The target is a YHS domain protein from Gammaproteobacteria.

Target sequence: MKKRFTLKALFTAVAITASSFSFAGVDTQTDSNDVILAGHDAVAYFTQNKPVLGQAQYTAVHDDAIYRFSSAQNRDAFNANPEKYAPAYGGFCAFGATFGKKFDIDGKAFEIVDGKLYVNKNPEVYKAWKKDIPKHLIEANEQWPSIEFTPSGEL

Starting binder: NREERRAGLSPRQREEYDHDRLAFAGDNEDVTDEEIERAYQEEKRDSDRRYLPRTIRRLRREIAAGEPGSPAVRADRRELRRLQRKLAAL

The two are predicted to dock like this:
Amino acid sequence: MKKRFTLKALFTAVAITASSFSFAGVDTQTDSNDVILAGHDAVAYFTQNKPVLGQAQYTAVHDDAIYRFSSAQNRDAFNANPEKYAPAYGGFCAFGATFGKKFDIDGKAFEIVDGKLYVNKNPEVYKAWKKDIPKHLIEANEQWPSIEFTPSGEL
Amino acid sequence: NREERRAGLSPRQREEYDHDRLAFAGDNEDVTDEEIERAYQEEKRDSDRRYLPRTIRRLRREIAAGEPGSPAVRADRRELRRLQRKLAAL
């Protein structure tokens, strides 16, 4: 009997179920260590309204990505409701998603719109995106279902 | 040349063109379209170097757990060979 019931295993089991209909896993914008948001604390964007780097000892796994947090409190808040804090578009650039593309991000260019975290590749992309957020979100939401599970190298 | 290329694009293609320049060049007007395309292709190759090994390992596990000789396992083996060739070419 296999008993691998960790919090990571529960979330991984959901991701495994999703990926059993695809030979590519859920695609998220991660670094070489599988860390999303360029290591920034997903909860701190909401509670502190600024990019805050997480620490290696406070982590959670969600959708095959490692989230780092600046405190145990933020990690626990994330684990209680991951979908509340997880970035839109797998943590890829929101403006890139408008065009069906997946771009890496630096974690510092962000915006919260209607309770959802969006990130952009860099400050110049963010300034352009911000000029018409509703339009870009409509177009990104039209594109995202067709690329959600496609690795960025194949786009 | 940049203005001529941009002028031939649809409004949506211009937005994408402008986005790609901002993503890889910021406000540096001296970066050519060819340099931006190269940077984009490098970003895609870096993504493949990062994620293909992980995908290959997961696919091997799925093949090992599957019913030998089944259509699903045969399809997985074909995809595995495709991904291994892709990785080797990087």

All structures and binding effects here are computed predictions, not experimental measurements.

The first variant combines G26S, in a binder loop, with L59V, in helix 3. The original residues only graze target E124 and F23, respectively. The pair is predicted to be a large loss for binding. No reliable pose emerges, and such marginal contacts do not explain why.

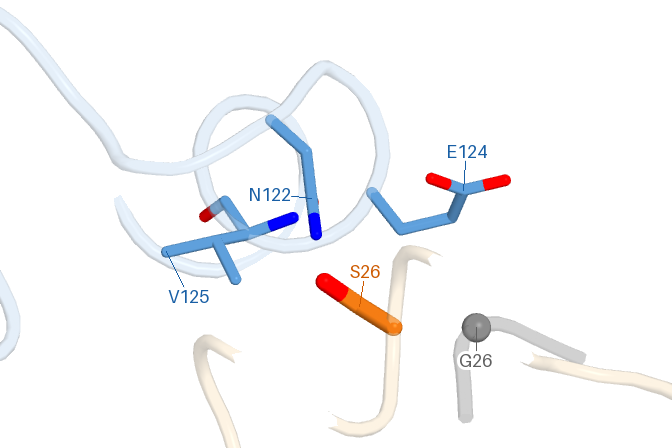
G26S overlaid on the parent's pose near target E124, with the old side chain gray, the new one orange and target residues blue. The close-ups each come from a single predicted structure, whose polar contacts are dashed; the text goes by what most predictions agree on, which may be fewer bonds.

H19V and R54W come next. Binder H19, in helix 2, rests against target F95, F99, F103 and V125, while R54, in helix 3, pairs with target D34 and hydrogen-bonds to the S32 backbone. When both are applied, binding is expected to weaken sharply. The binder finds no convincing placement. Valine may be too short for the aromatic patch and tryptophan cannot form the salt bridge, but their effects are not separated.

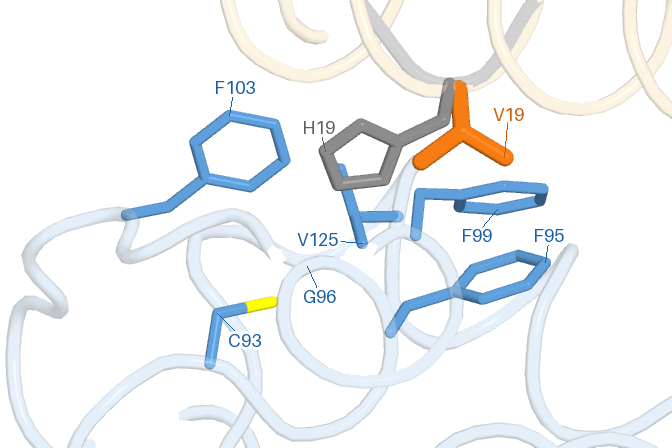
H19V beside target F95, F99, F103 and V125.

Y51F is paired with L59F, both in helix 3. Binder Y51 packs and hydrogen-bonds with target T30, and L59 brushes target F23. This variant is predicted to bind far less tightly than the parent. Its pose is uncertain, and either substitution could be responsible.

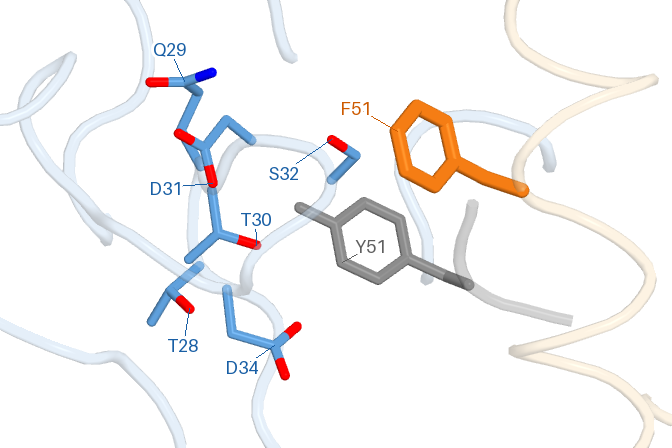
Y51F overlaid on the parent's pose near target T30.

Y51F by itself removes only the hydroxyl from the binder's contact with target T30. It yields a much looser binder in the prediction. Again no dependable pose forms, suggesting that the hydroxyl's hydrogen bonds help anchor the starting design.

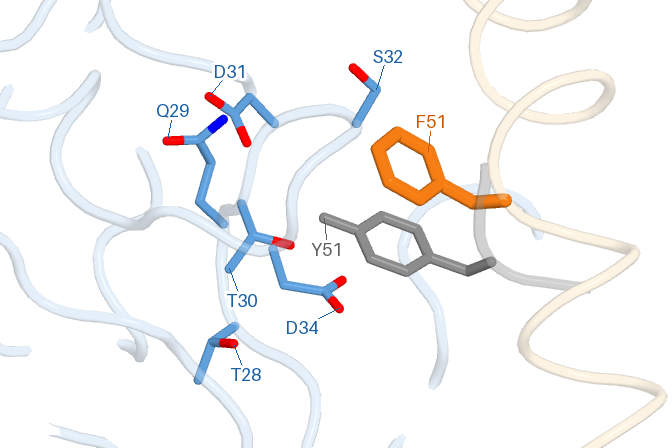
The single Y51F substitution overlaid on the parent's pose, with target T28 to S32.

A23F enlarges a helix 2 alanine that touches target F103 and K121 and makes a backbone hydrogen bond to N122. Compared with the parent, it is predicted to enhance affinity. The ring packs on the same residues, and the backbone bond moves to K121. The pose shifts, bringing binder Y51 to target D104 and binder R54 to target D27 and T28, so the benefit may be partly indirect. This variant becomes the parent.

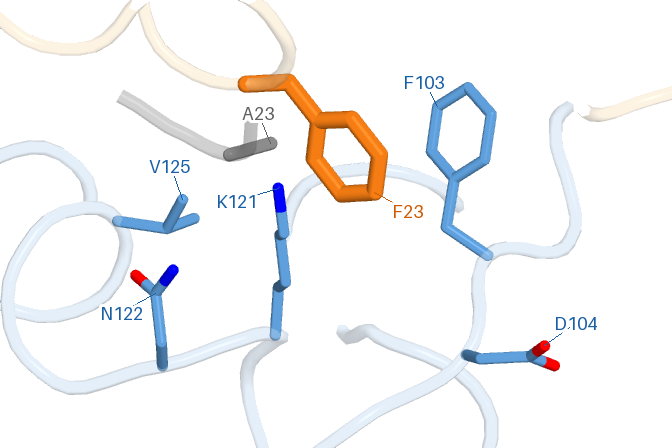
A23F beside target F103, K121 and N122.

K44Y replaces a helix 3 lysine that lies against target G153 and hydrogen-bonds to the L155 backbone. The predicted outcome is a steep decline in binding. Tyrosine keeps both contacts and adds packing on L155, but binder L52 and E62 lose their partners. Positive charge may matter beside the target's C-terminal carboxylate, though the contacts do not settle this.

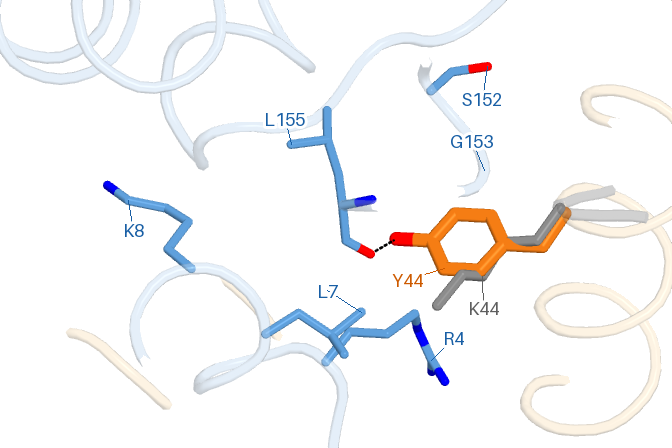
K44Y beside target G153 and L155.

Y17N changes a helix 2 residue with no stable target contact, while F23A removes the binder ring lying on target F103 and K121. Together they look like a non-event for predicted binding. N17 remains uninvolved, and A23 regains its backbone bond to target N122. In the shifted pose, helix 2 gains contacts as helix 3 loses some, and these may offset each other. The parent keeps F23.

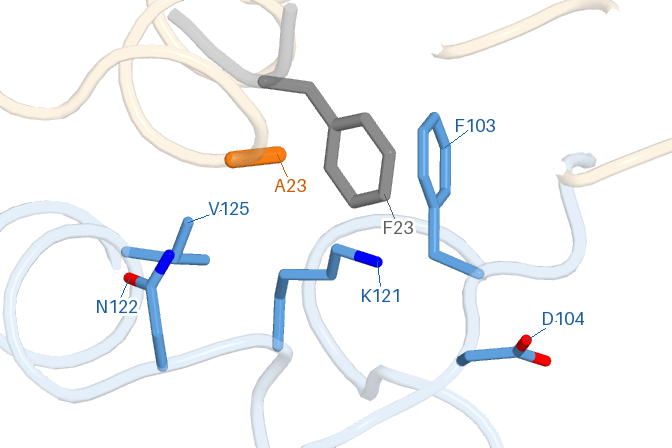
F23A beside target F103, K121 and N122.

The next variant carries E16I and R50Q. Binder E16 packs on target F99 and pairs with K101, while R50 packs on target D31 and pairs with D104. With both applied, binding is expected to persist about unchanged. I16 still touches F99, and Q50 hydrogen-bonds to the target T30 backbone. The salt bridges seem dispensable in this combination, perhaps because exposed charges are well satisfied by water. Neither substitution is kept.

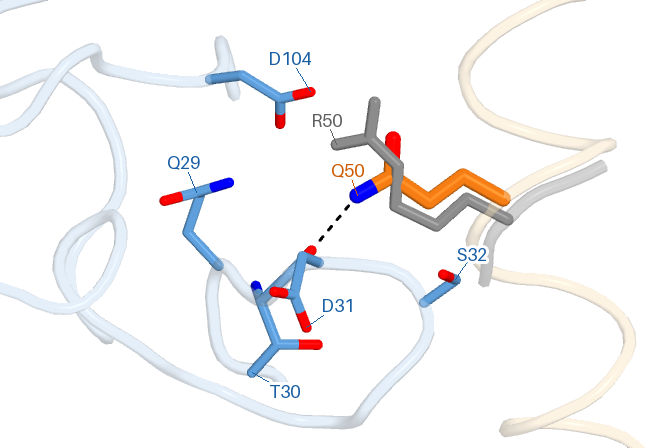
R50Q beside target T30, D31 and D104.

R54S shortens the binder arginine that pairs with target D27 and hydrogen-bonds to T28 and T30. Taken alone, it is predicted to bind less tightly than the parent. Serine makes no lasting contact, probably lacking both the reach and the charge for this acidic loop.

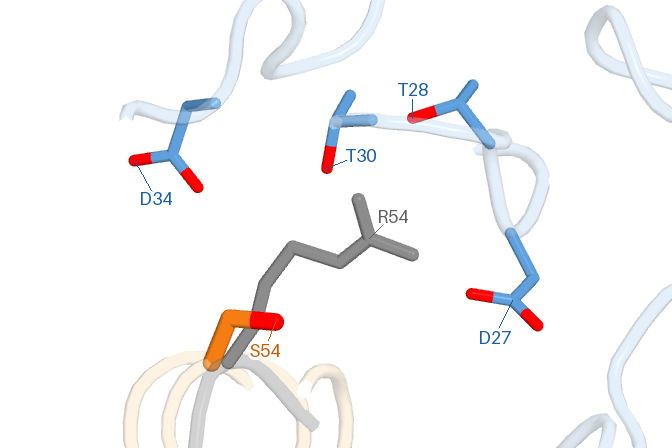
R54S beside target D27, T28, T30 and D34.

E15R reverses a helix 2 charge. Binder E15 packs on target F99 and pairs with K135, but also sits near E139. The substitution yields a looser modelled binder. Arginine pairs with E139 while facing the like charge of K135, and binder R12 loses its packing on target F99. The exchange may disturb a patch where R12 already serves E139.

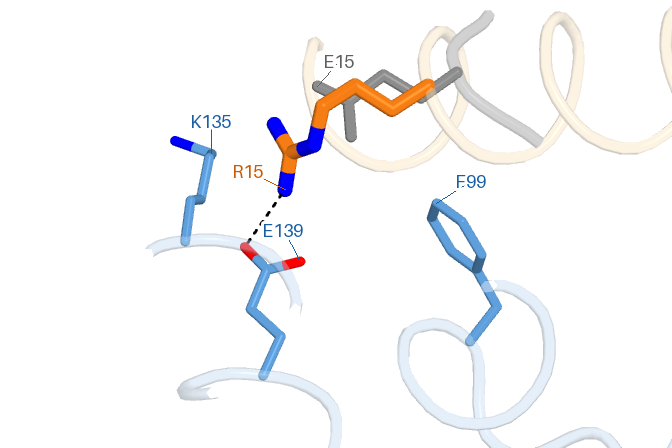
E15R beside target F99, K135 and E139.

L9I alters a binder loop residue without a steady target contact, and K86E alters a helix 4 lysine paired with target E154. The pair is predicted to reduce affinity greatly. I9 stays out of the interface, while E86 now confronts E154. Repulsion is the likely cause, although K86E is not tested alone.

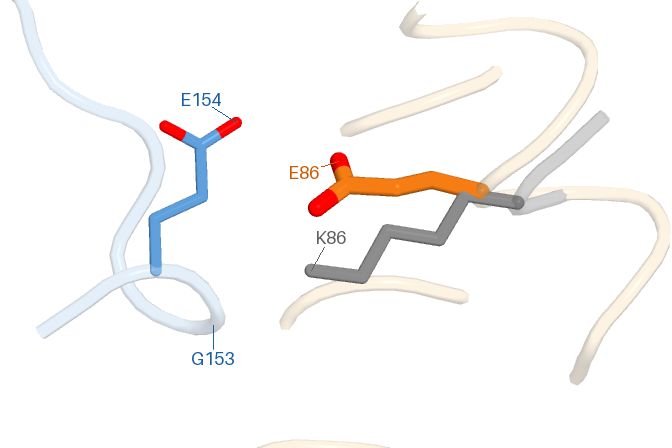
K86E beside target G153 and E154.

Y40E and L52Y both fall in helix 3. Binder Y40 packs on target R4, K101 and F103, and L52 on target P151. The predicted outcome for binding is an improvement. E40 forms a salt bridge with K101 and still touches F103, while Y52 stays on P151. The pose shifts, and binder E43 engages target D104. Better charge matching and a broader surface against the proline could each contribute. Both substitutions pass into the new parent.

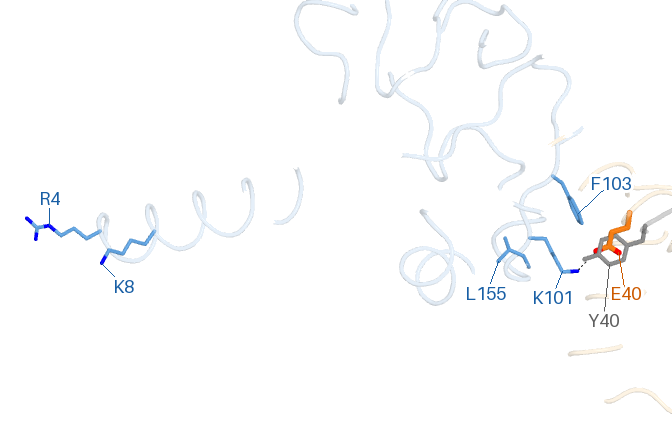
Y40E beside target R4, K101 and F103.

E43P and R50L also change helix 3. Binder E43 packs on target F103 and hydrogen-bonds to the D104 backbone, while R50 pairs with D104 and contacts target T30 to S32. The combination reads as a major loss for predicted binding. No trustworthy pose results. Proline probably disrupts the helix, and leucine cannot make the polar side-chain contacts, but neither is isolated.

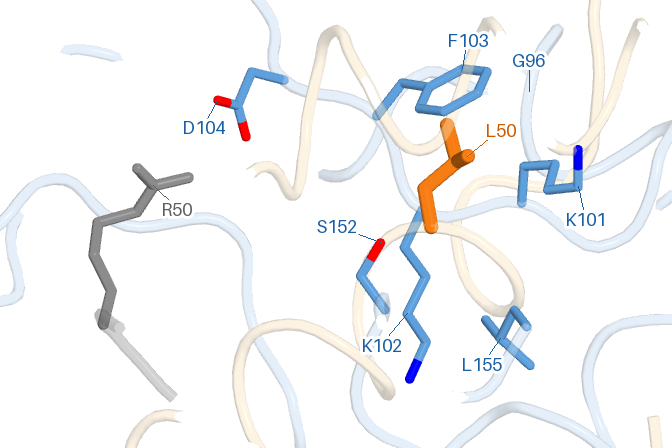
R50L overlaid on the parent's pose, with target F103 and D104.

D48H replaces a helix 3 aspartate that hydrogen-bonds to the backbone of target S152 and G153. When it is applied, binding is expected to weaken considerably. Histidine packs on G153 and E154 without those bonds, and binder E40 and E43 come away from target F103. A compact carboxylate probably fits this stretch of backbone better than a ring.

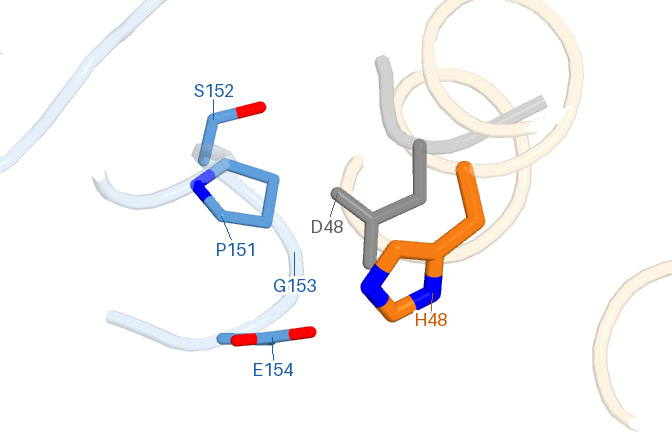
D48H beside target S152, G153 and E154.

H19M is combined with F23A. Binder H19 lies on target F95, F99 and F103, and binder F23 on target C93, F103, K121 and V125. This variant is predicted to bind more tightly than the parent. M19 keeps the aromatic contacts and reaches target G96, A23 stays on F103 and K121, and binder E15 gains target F95 and H136. Flexible, nonpolar methionine may fit the patch better, perhaps helped by the room alanine leaves. The pair is carried forward.

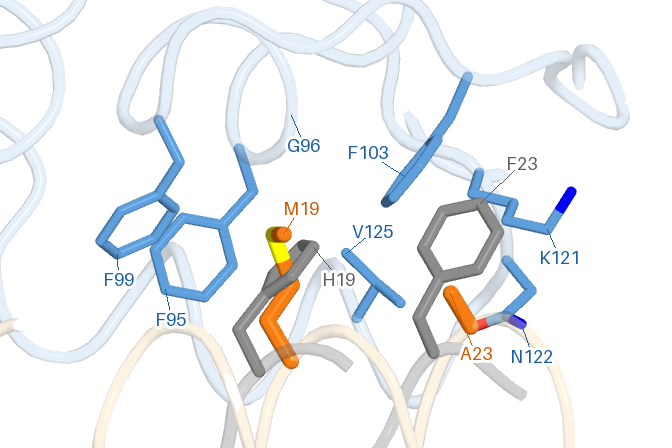
H19M and F23A beside target F95, G96, F99, F103 and K121.

A23M is combined with D48H. Binder A23 touches target F103 and K121, and D48 bonds to the target S152 and G153 backbone. The pair yields a far looser binder in the model. M23 reaches further, to target C93, F95 and V125, but binder M19 loses target G96, and H48 again lacks the backbone bonds. D48H was costly on its own, so it could account for the drop without A23M.

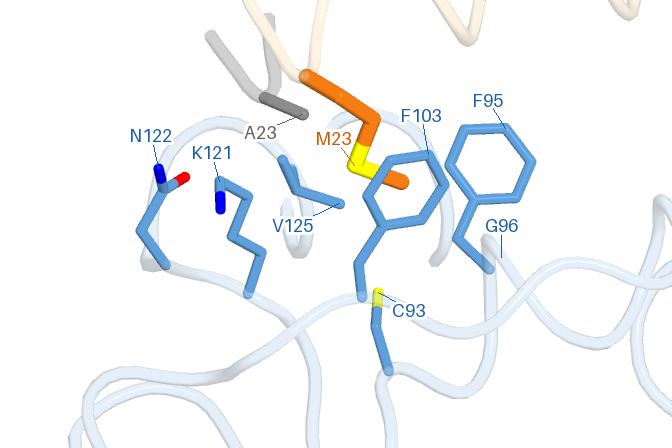
A23M beside target C93, F95, F103, K121 and V125.

The best design overall carries H19M, Y40E and L52Y, with position 23 back to alanine. It is predicted to bind far better than the starting design, with a confidently modelled interface.

Final binder: NREERRAGLSPRQREEYDMDRLAFAGDNEDVTDEEIERAEQEEKRDSDRRYYPRTIRRLRREIAAGEPGSPAVRADRRELRRLQRKLAAL

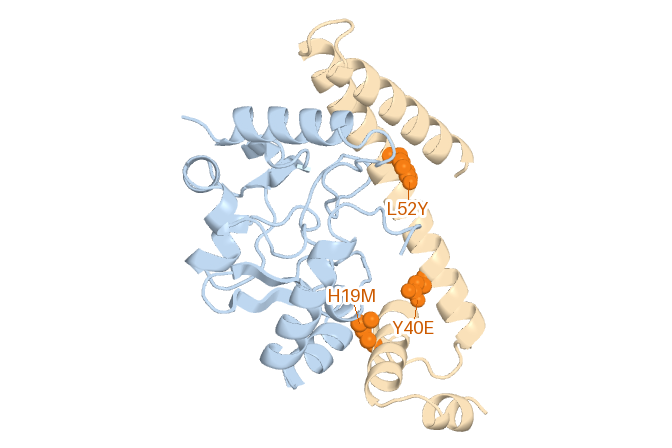
The final complex, with the target pale blue, the binder pale orange and side chains that differ from the start as orange spheres.

Against this target, the predictions favor a helix 2 that covers F95, F99 and F103 with a flexible nonpolar side chain at binder position 19. Alanine suffices beside it at 23, although phenylalanine helps in the starting background. Around that patch, they favor matched charges: binder R12 for target E139, E15 for K135, and E40 for K101, the last supported only together with Y52 on target P151.

Elsewhere, the modelled interface relies on binder R54 for the acidic loop around target D27 and D34, and on binder K44, D48 and K86 for the target's C-terminal tail. Tyrosine is preferred to phenylalanine at 51, at least in the starting pose, while 16 and 50 tolerate isoleucine and glutamine together. The predictions argue against rings at 44 or 48, a short side chain at 54 and charge reversal at 15. Less directly, they also discourage an acid at 86 and proline within helix 3.